# Reading a minibinder interface on a MarR-type protein

The target is an HTH marR-type domain-containing protein, and the sequence used may be only one domain of it.

Target sequence: MAPALSLPALSSELRGVTMHLSRRLRNERADIDLGDSQFSVLAYLVRTGPHTPNELSVWEHVTPPSMNRTLNVLETAGLVTRTPDASDGRKVFVTATENGFAVVKETRRRRDAWLHSRLSALTPAERRVLEEATVILRTIVAP

Starting minibinder, 94 residues: SSDDDADAEDAILMVTQAIAFYKKQFAKMTGAEAEKIKKKYKGYEKEMRALIKKIKAVKDSAEKKKLTAQLKAVHRKALALFTTQIINYFKANQ

Computed backbone of the complex, before any changes:
């Protein structure tokens, strides 16, 4: 029976492995090369519909100028559009385009396929351990 | 196929969100010209809602794909109307 990791050792190992897994998943994406923040904003718009840039800034926990730069990248890539409010032309709404929906769908498909392939190589016992780990990890990352 | 189902679900979500958003925006527009634009939009909305109903009822993958493409095409027309009219409305009131 192998000895259990100390809490500091487990903390270090878990941080390293989860960061590495996150980087590997990031590499699996649609042909359009988006950073994590850019994809996160796009995915949020796909899931929830139109938002103002200020609402997006609050949700992503970034400054308005940082969000504007993200939205400029997404708009230039044809993944979102800005449309003025009908009653106040200074107010705009950001909406995901058809291409924006497609990028989110394809990115999720590729990431799930990559992970499915890796999980297929594990034993059923190993997959059960990972299943239990996802429950615990969900608790750990909750605010 | 499962790809056709997922594409239909995404199109329905996109169009449903768009309908809610367009209705809210058109409600803010006033005047005789605005009423003409709203009437044309309501025609597109009726068409989009009818297509959503058909897509949800159909089981055949090929027919679902065809109806989904039709829904996207009508939505592009509704979006073009909305975008053009919002821009023109604000240019006229600048």

The site on the target has two main parts. One is helical and offers the aromatic ring of F101 beside the acidic E98. The other is built from strands and loops, including P50, F93 and a stretch running from P84 to G89.

The binder faces this surface with its first and third helices. In the starting design, binder D10, L13 and M14 gather around target F101, while binder K72 and R76 meet target E98. Farther along, binder Q17 reaches the backbone of target R47, and binder F21 rests on target P50 and F93. Binder Q25, K28, I86 and F90 surround the target loop that carries D85 and A86.

All the structures and effects on binding described here are predicted by computation, and none has been measured in a laboratory. Each candidate is made from the best design so far and compared with it, and every change is to the binder.

## 1. Q25W

Q25W is expected to hurt binding severely. In the starting design, Q25 on the binder's first helix lies against target D85 and A86, hydrogen bonding to D85 and to the backbone of A86. With tryptophan, the binder cannot be placed reliably on the target, so there are no new contacts to read. A plausible inference is that the bulky indole cannot reproduce the amide's fit against this loop. Glutamine stays.

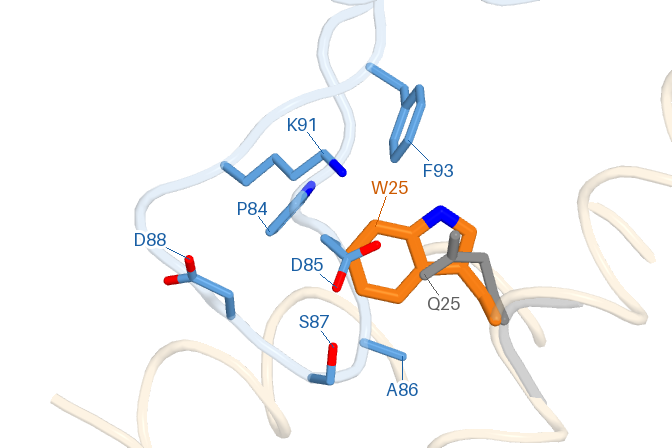
Q25W laid onto the starting design's pose, with the old side chain in gray, the new one in orange and target residues, including D85, A86 and F93, in blue. Throughout, dashed lines are the polar contacts of just the one model drawn; a bond that most other predictions lack is treated as absent in the text.

## 2. Q25S

Q25S is also computed to be strongly unfavorable, and again no dependable bound arrangement emerges. Serine is small, so excess bulk cannot be the whole story at this position. Its hydroxyl can form hydrogen bonds, but probably falls short of target D85 and the A86 backbone. The starting design remains the best design so far.

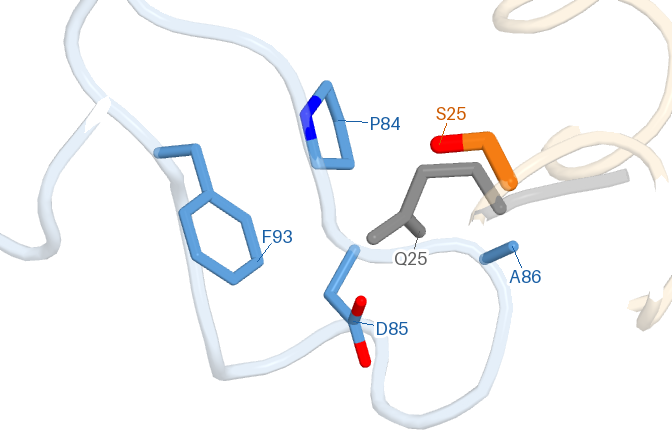
Q25S beside target P84, D85, A86 and F93.

## 3. R76K

R76K is expected to reduce affinity sharply. R76, on the binder's third helix, lies against target E98 and forms a salt bridge with it. Lysine keeps the positive charge but has a shorter reach and lacks the flat guanidinium group that can engage both oxygens of a carboxylate. The resulting complex is too uncertain to show what lysine does. The starting interface may depend on this arginine, which is retained.

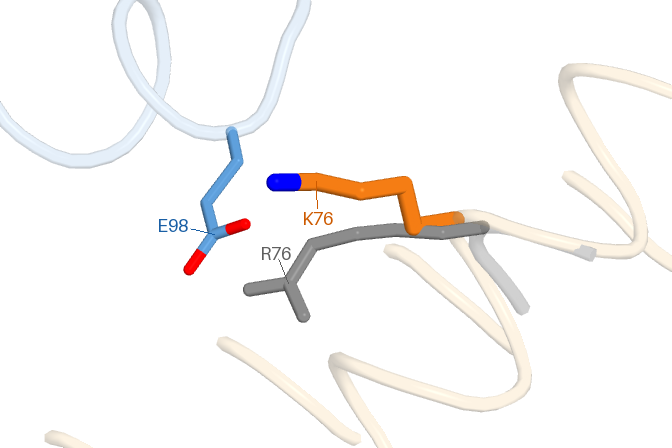
A close-up of R76K with target E98.

## 4. I87N

I87N is computed to be favorable. The isoleucine, on the third helix, has no consistent contact with the target, whereas asparagine settles against target P84. No new hydrogen bond to the target appears. The benefit may come from the added contact or from having a polar group at the rim of the interface. This candidate becomes the best design so far.

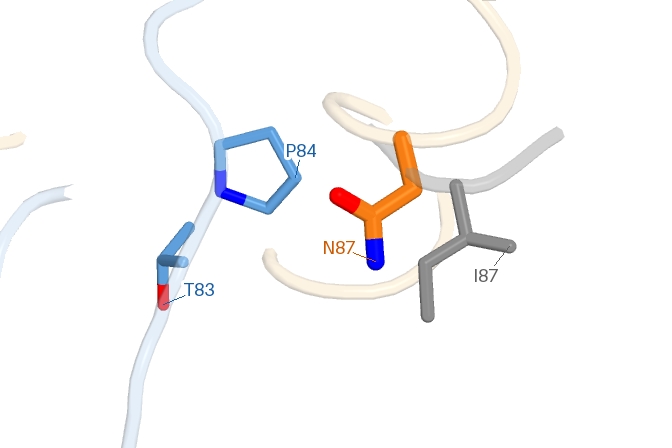
I87N shown with target T83 and P84.

## 5. F21V

F21V is expected to hurt. The phenylalanine on the first helix spans target P50 and F93, while valine touches only P50. Aromatic rings fit well against both proline and other aromatic rings, and valine appears too short to bridge the two. F21 is kept.

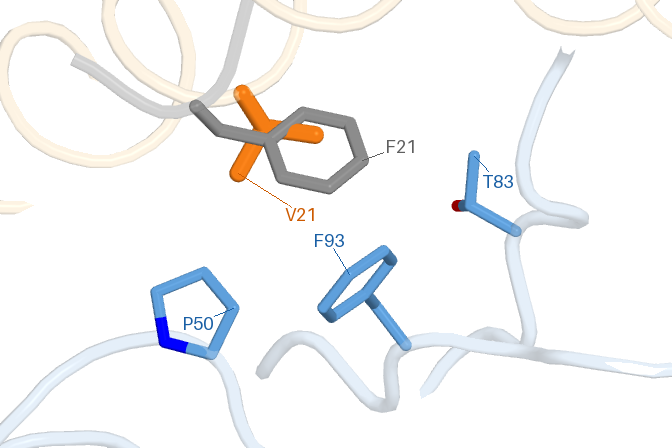
F21V and the nearby target residues P50, T83 and F93.

## 6. F90V

F90V is expected to enhance affinity greatly. Near the end of the third helix, F90 lies against target D88 and G89 in the best design so far. Valine instead meets target P84 and A86, small nonpolar partners that plausibly suit a compact side chain.

The effects spread along the interface. Binder D10 gains a salt bridge with target R108, binder Q17 loses its hydrogen bond to the backbone of target R47, and binder R76 no longer packs closely against target E98. This suggests that the whole binder settles a little differently. The same swap of phenylalanine for valine thus has opposite predicted effects at positions 21 and 90. V90 is carried forward with N87.

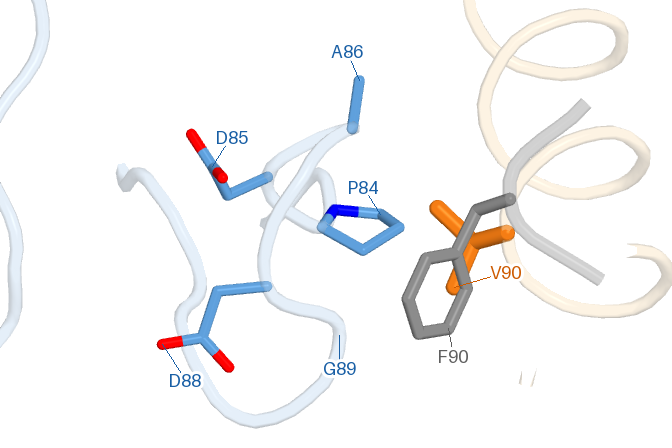
F90V alongside target P84, D85, A86, D88 and G89.

## 7. Q17S

Q17S is computed to be unfavorable. Q17, on the first helix, now hydrogen bonds to the backbone of target V46 and lies against G49. Serine only grazes target G49 and P50, and binder D10 also loses contact with target F101. Glutamine's length seems necessary to bring a polar group to the target backbone, and the change is not kept.

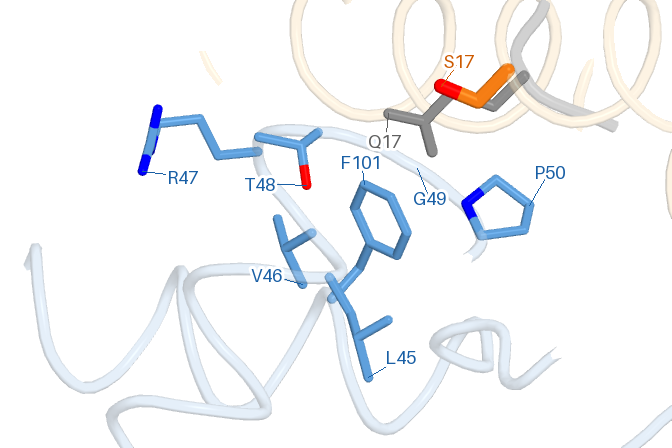
Q17S with target residues L45 through P50 and F101.

## 8. Q25N

Q25N leaves predicted binding about where it was. At this stage Q25 touches target A86 and hydrogen bonds to its backbone, and asparagine preserves that bond. Elsewhere, binder Q17 regains its bond to the backbone of target R47, and binder F21 and F82 pick up target T95 and T83, respectively. In exchange, binder D10 leaves target F101, and binder M29 and V90 leave target A86.

The shorter amide appears able to do the essential job, although it is tested in a different background from tryptophan and serine. With no clear advantage, it does not replace Q25.

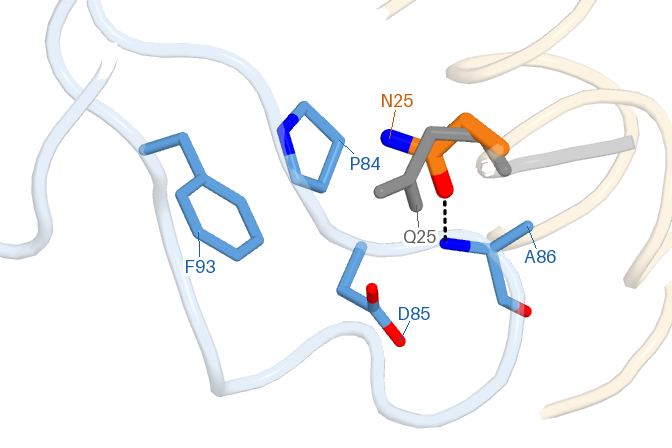
A close view of Q25N with target P84, D85, A86 and F93.

## 9. I86L

I86L is computed to be roughly neutral. Isoleucine on the third helix contacts target T83 and P84, while leucine contacts T83 and A86. One small nonpolar partner is traded for another, which suggests that this patch tolerates either branching pattern. I86 stays.

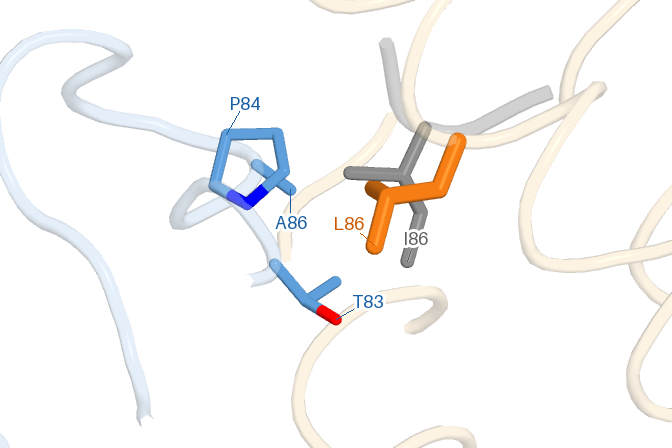
I86L next to target T83, P84 and A86.

## 10. D10M + I37A

Together, D10M + I37A are expected to help. On the first helix, D10 touches target F101 and forms a salt bridge with R108. Methionine gives up the bridge and lies across target F101, V104 and K105. Its flexible, nonpolar side chain suits a surface made of a ring, a valine and the hydrocarbon stem of a lysine. Position 37, on the second helix, makes no lasting target contact as either isoleucine or alanine.

Binder L13 also gains contact with target V46, and binder Q17 and Q25 gain hydrogen bonds to the target R47 backbone and D85, respectively. Binder Q25 and V90 lose packing against target A86, and binder N87 loses target P84. The contacts make M10 the easier explanation, but neither change is tested alone, so the credit belongs to the pair. Both enter the best design so far.

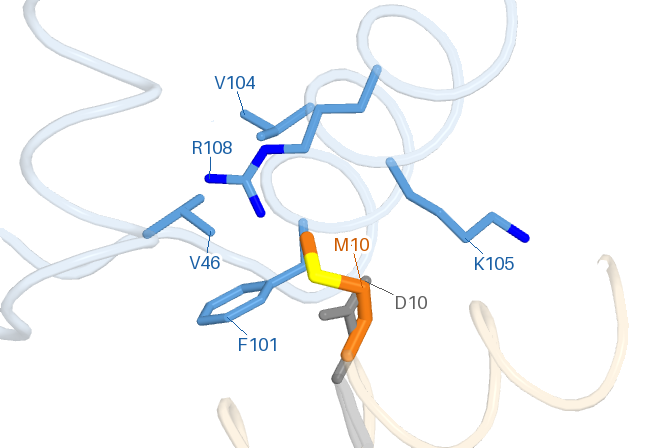
D10M shown with target V46, F101, V104, K105 and R108.

## 11. D7E + Q25Y

D7E + Q25Y is expected to reduce affinity. On the first helix, E7 keeps the salt bridge that D7 makes with target K105 and adds packing against it. Y25 still hydrogen bonds to target D85 and lays its ring against D85, A86 and F93, but the bond to the A86 backbone disappears. Binder D3 gains a salt bridge with target K105, binder F21 reaches target T95, and binder M29 loses target A86.

More contacts need not mean better predicted binding. The lost backbone bond is a reasonable suspect, since the tolerated asparagine retains it, but the two changes cannot be separated here. Neither is kept.

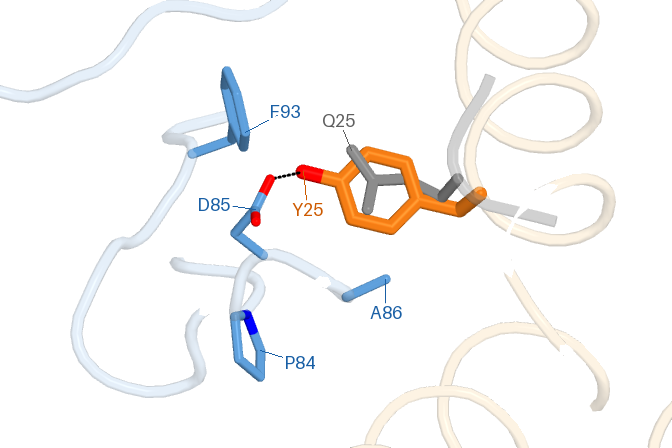
Q25Y alongside target P84, D85, A86 and F93.

## 12. Y89W

Y89W makes little difference to predicted affinity. Y89, on the third helix, rests against target A86. Tryptophan keeps that contact and adds a hydrogen bond to the A86 backbone. The contacts do not explain why the extra bond brings no gain. Tyrosine remains.

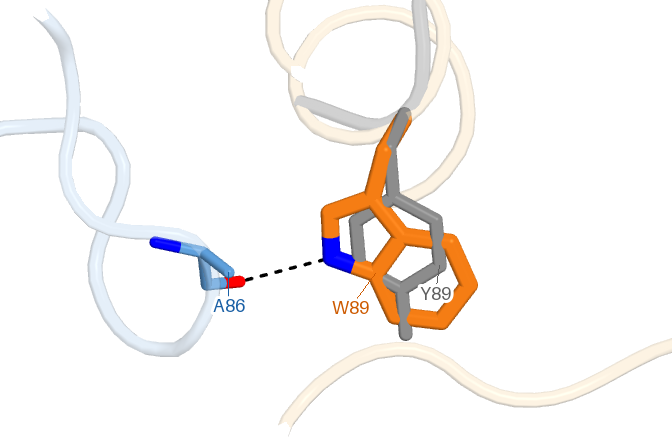
Y89W beside target A86.

## 13. Y89F

Y89F is expected neither to help nor to hurt appreciably. Phenylalanine meets target A86 just as tyrosine does, so the hydroxyl seems dispensable. All three aromatic residues serve about equally here, and the best design so far is unchanged.

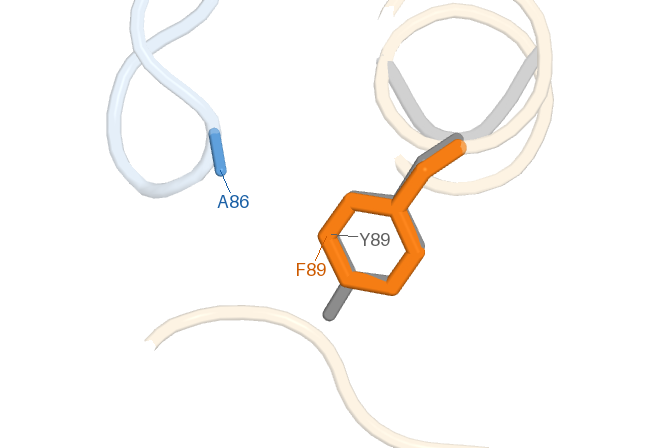
A close-up of Y89F with target A86.

## 14. K72R + I86V

The pair K72R + I86V is computed to be about neutral. Both positions lie on the third helix. K72 only brushes target E98, whereas arginine forms a salt bridge with it. I86 now covers target T83, P84 and A86, and the smaller valine loses T83, as does binder F21. A gain may offset a loss, or both effects may be small. The pair is not carried forward.

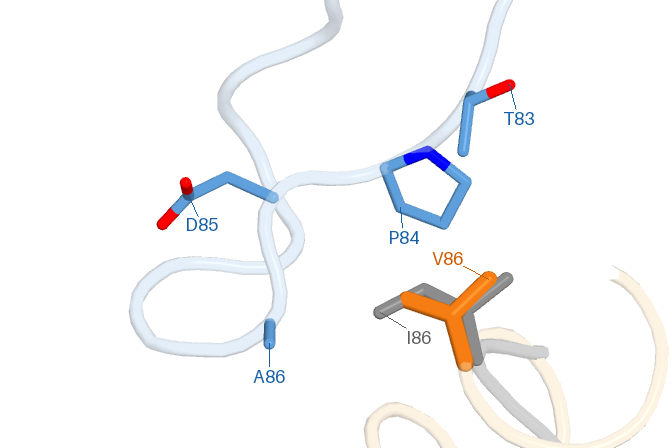
I86V with target residues T83 through A86.

## 15. R76K

In the present background, R76K has essentially no effect on predicted binding. The salt bridge from R76 to target E98 gives way to a glancing contact from lysine. The same change is computed to be very damaging in candidate 3, so the interface may now have enough support elsewhere to do without this bridge. R76 is nevertheless retained.

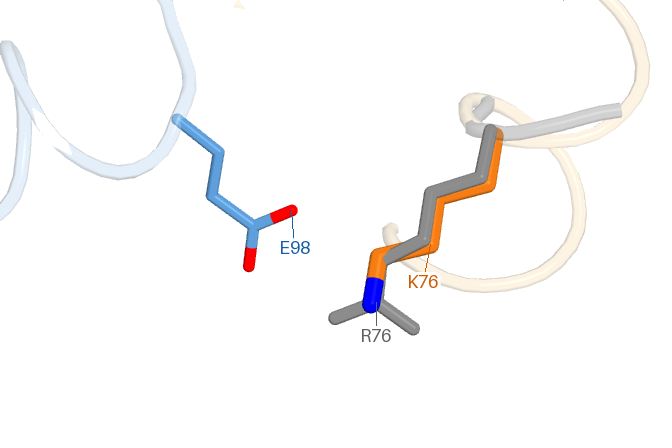
R76K shown near target E98.

## 16. K72R + R76K

K72R + R76K is expected to leave affinity much the same. Binder position 72 goes from a marginal contact to a salt bridge with target E98, while position 76 loses its bridge and has no steady partner. The bridge effectively moves by one helical turn. Because R76K alone is also neutral in this background, the result does not show that R72 rescues anything. Neither change is adopted.

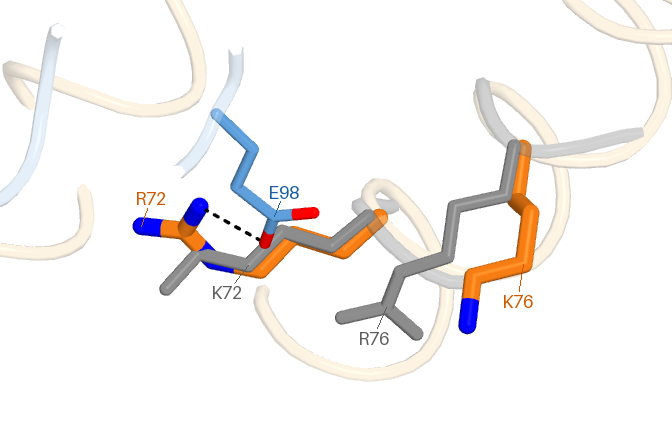
K72R + R76K drawn together with target E98.

## The best design overall

Candidate 10 is the best design overall, carrying D10M + I37A + I87N + F90V. It is computed to be far more favorable than the starting design, and its interface is predicted with confidence.

Final sequence: SSDDDADAEMAILMVTQAIAFYKKQFAKMTGAEAEKAKKKYKGYEKEMRALIKKIKAVKDSAEKKKLTAQLKAVHRKALALFTTQINNYVKANQ

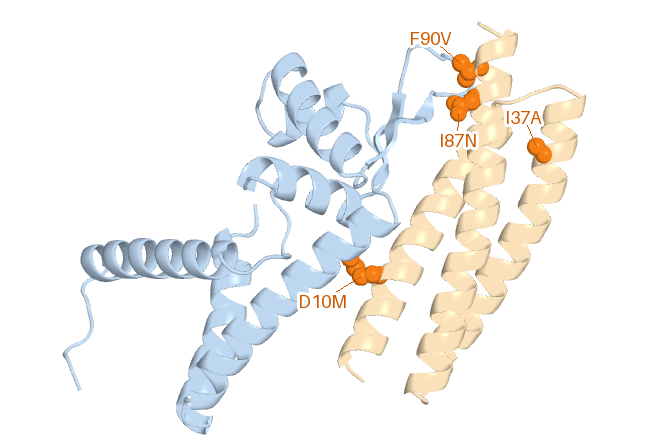
The whole final complex, with the target in pale blue, the binder in pale orange and the side chains that differ from the start as orange spheres.

## What this target wants from a binder

The predictions favor a first helix that combines nonpolar packing with well-placed polar groups. Binder M10, L13 and M14 cover the patch around target F101, with binder D7 pairing with target K105 nearby. An aromatic ring at binder position 21 spans target P50 and F93. Amides suit the exposed target backbone: glutamine at 17 for V46 and R47, and glutamine or asparagine at 25 for A86. Binder K28 adds a salt bridge to target D85.

On the third helix, the predictions favor valine over phenylalanine at 90 and asparagine over isoleucine at 87, although N87 has no lasting target partner in the final complex. Position 86 accepts several aliphatic side chains, and 89 accepts any of the three aromatics tried. An arginine at 76 or 72 can pair with target E98, a bridge that appears to matter most when the rest of the interface is less developed.

The changes to avoid, by these predictions, are serine at 17 or 25, valine at 21, and tryptophan or possibly tyrosine at 25. An added contact alone is no assurance of a predicted gain.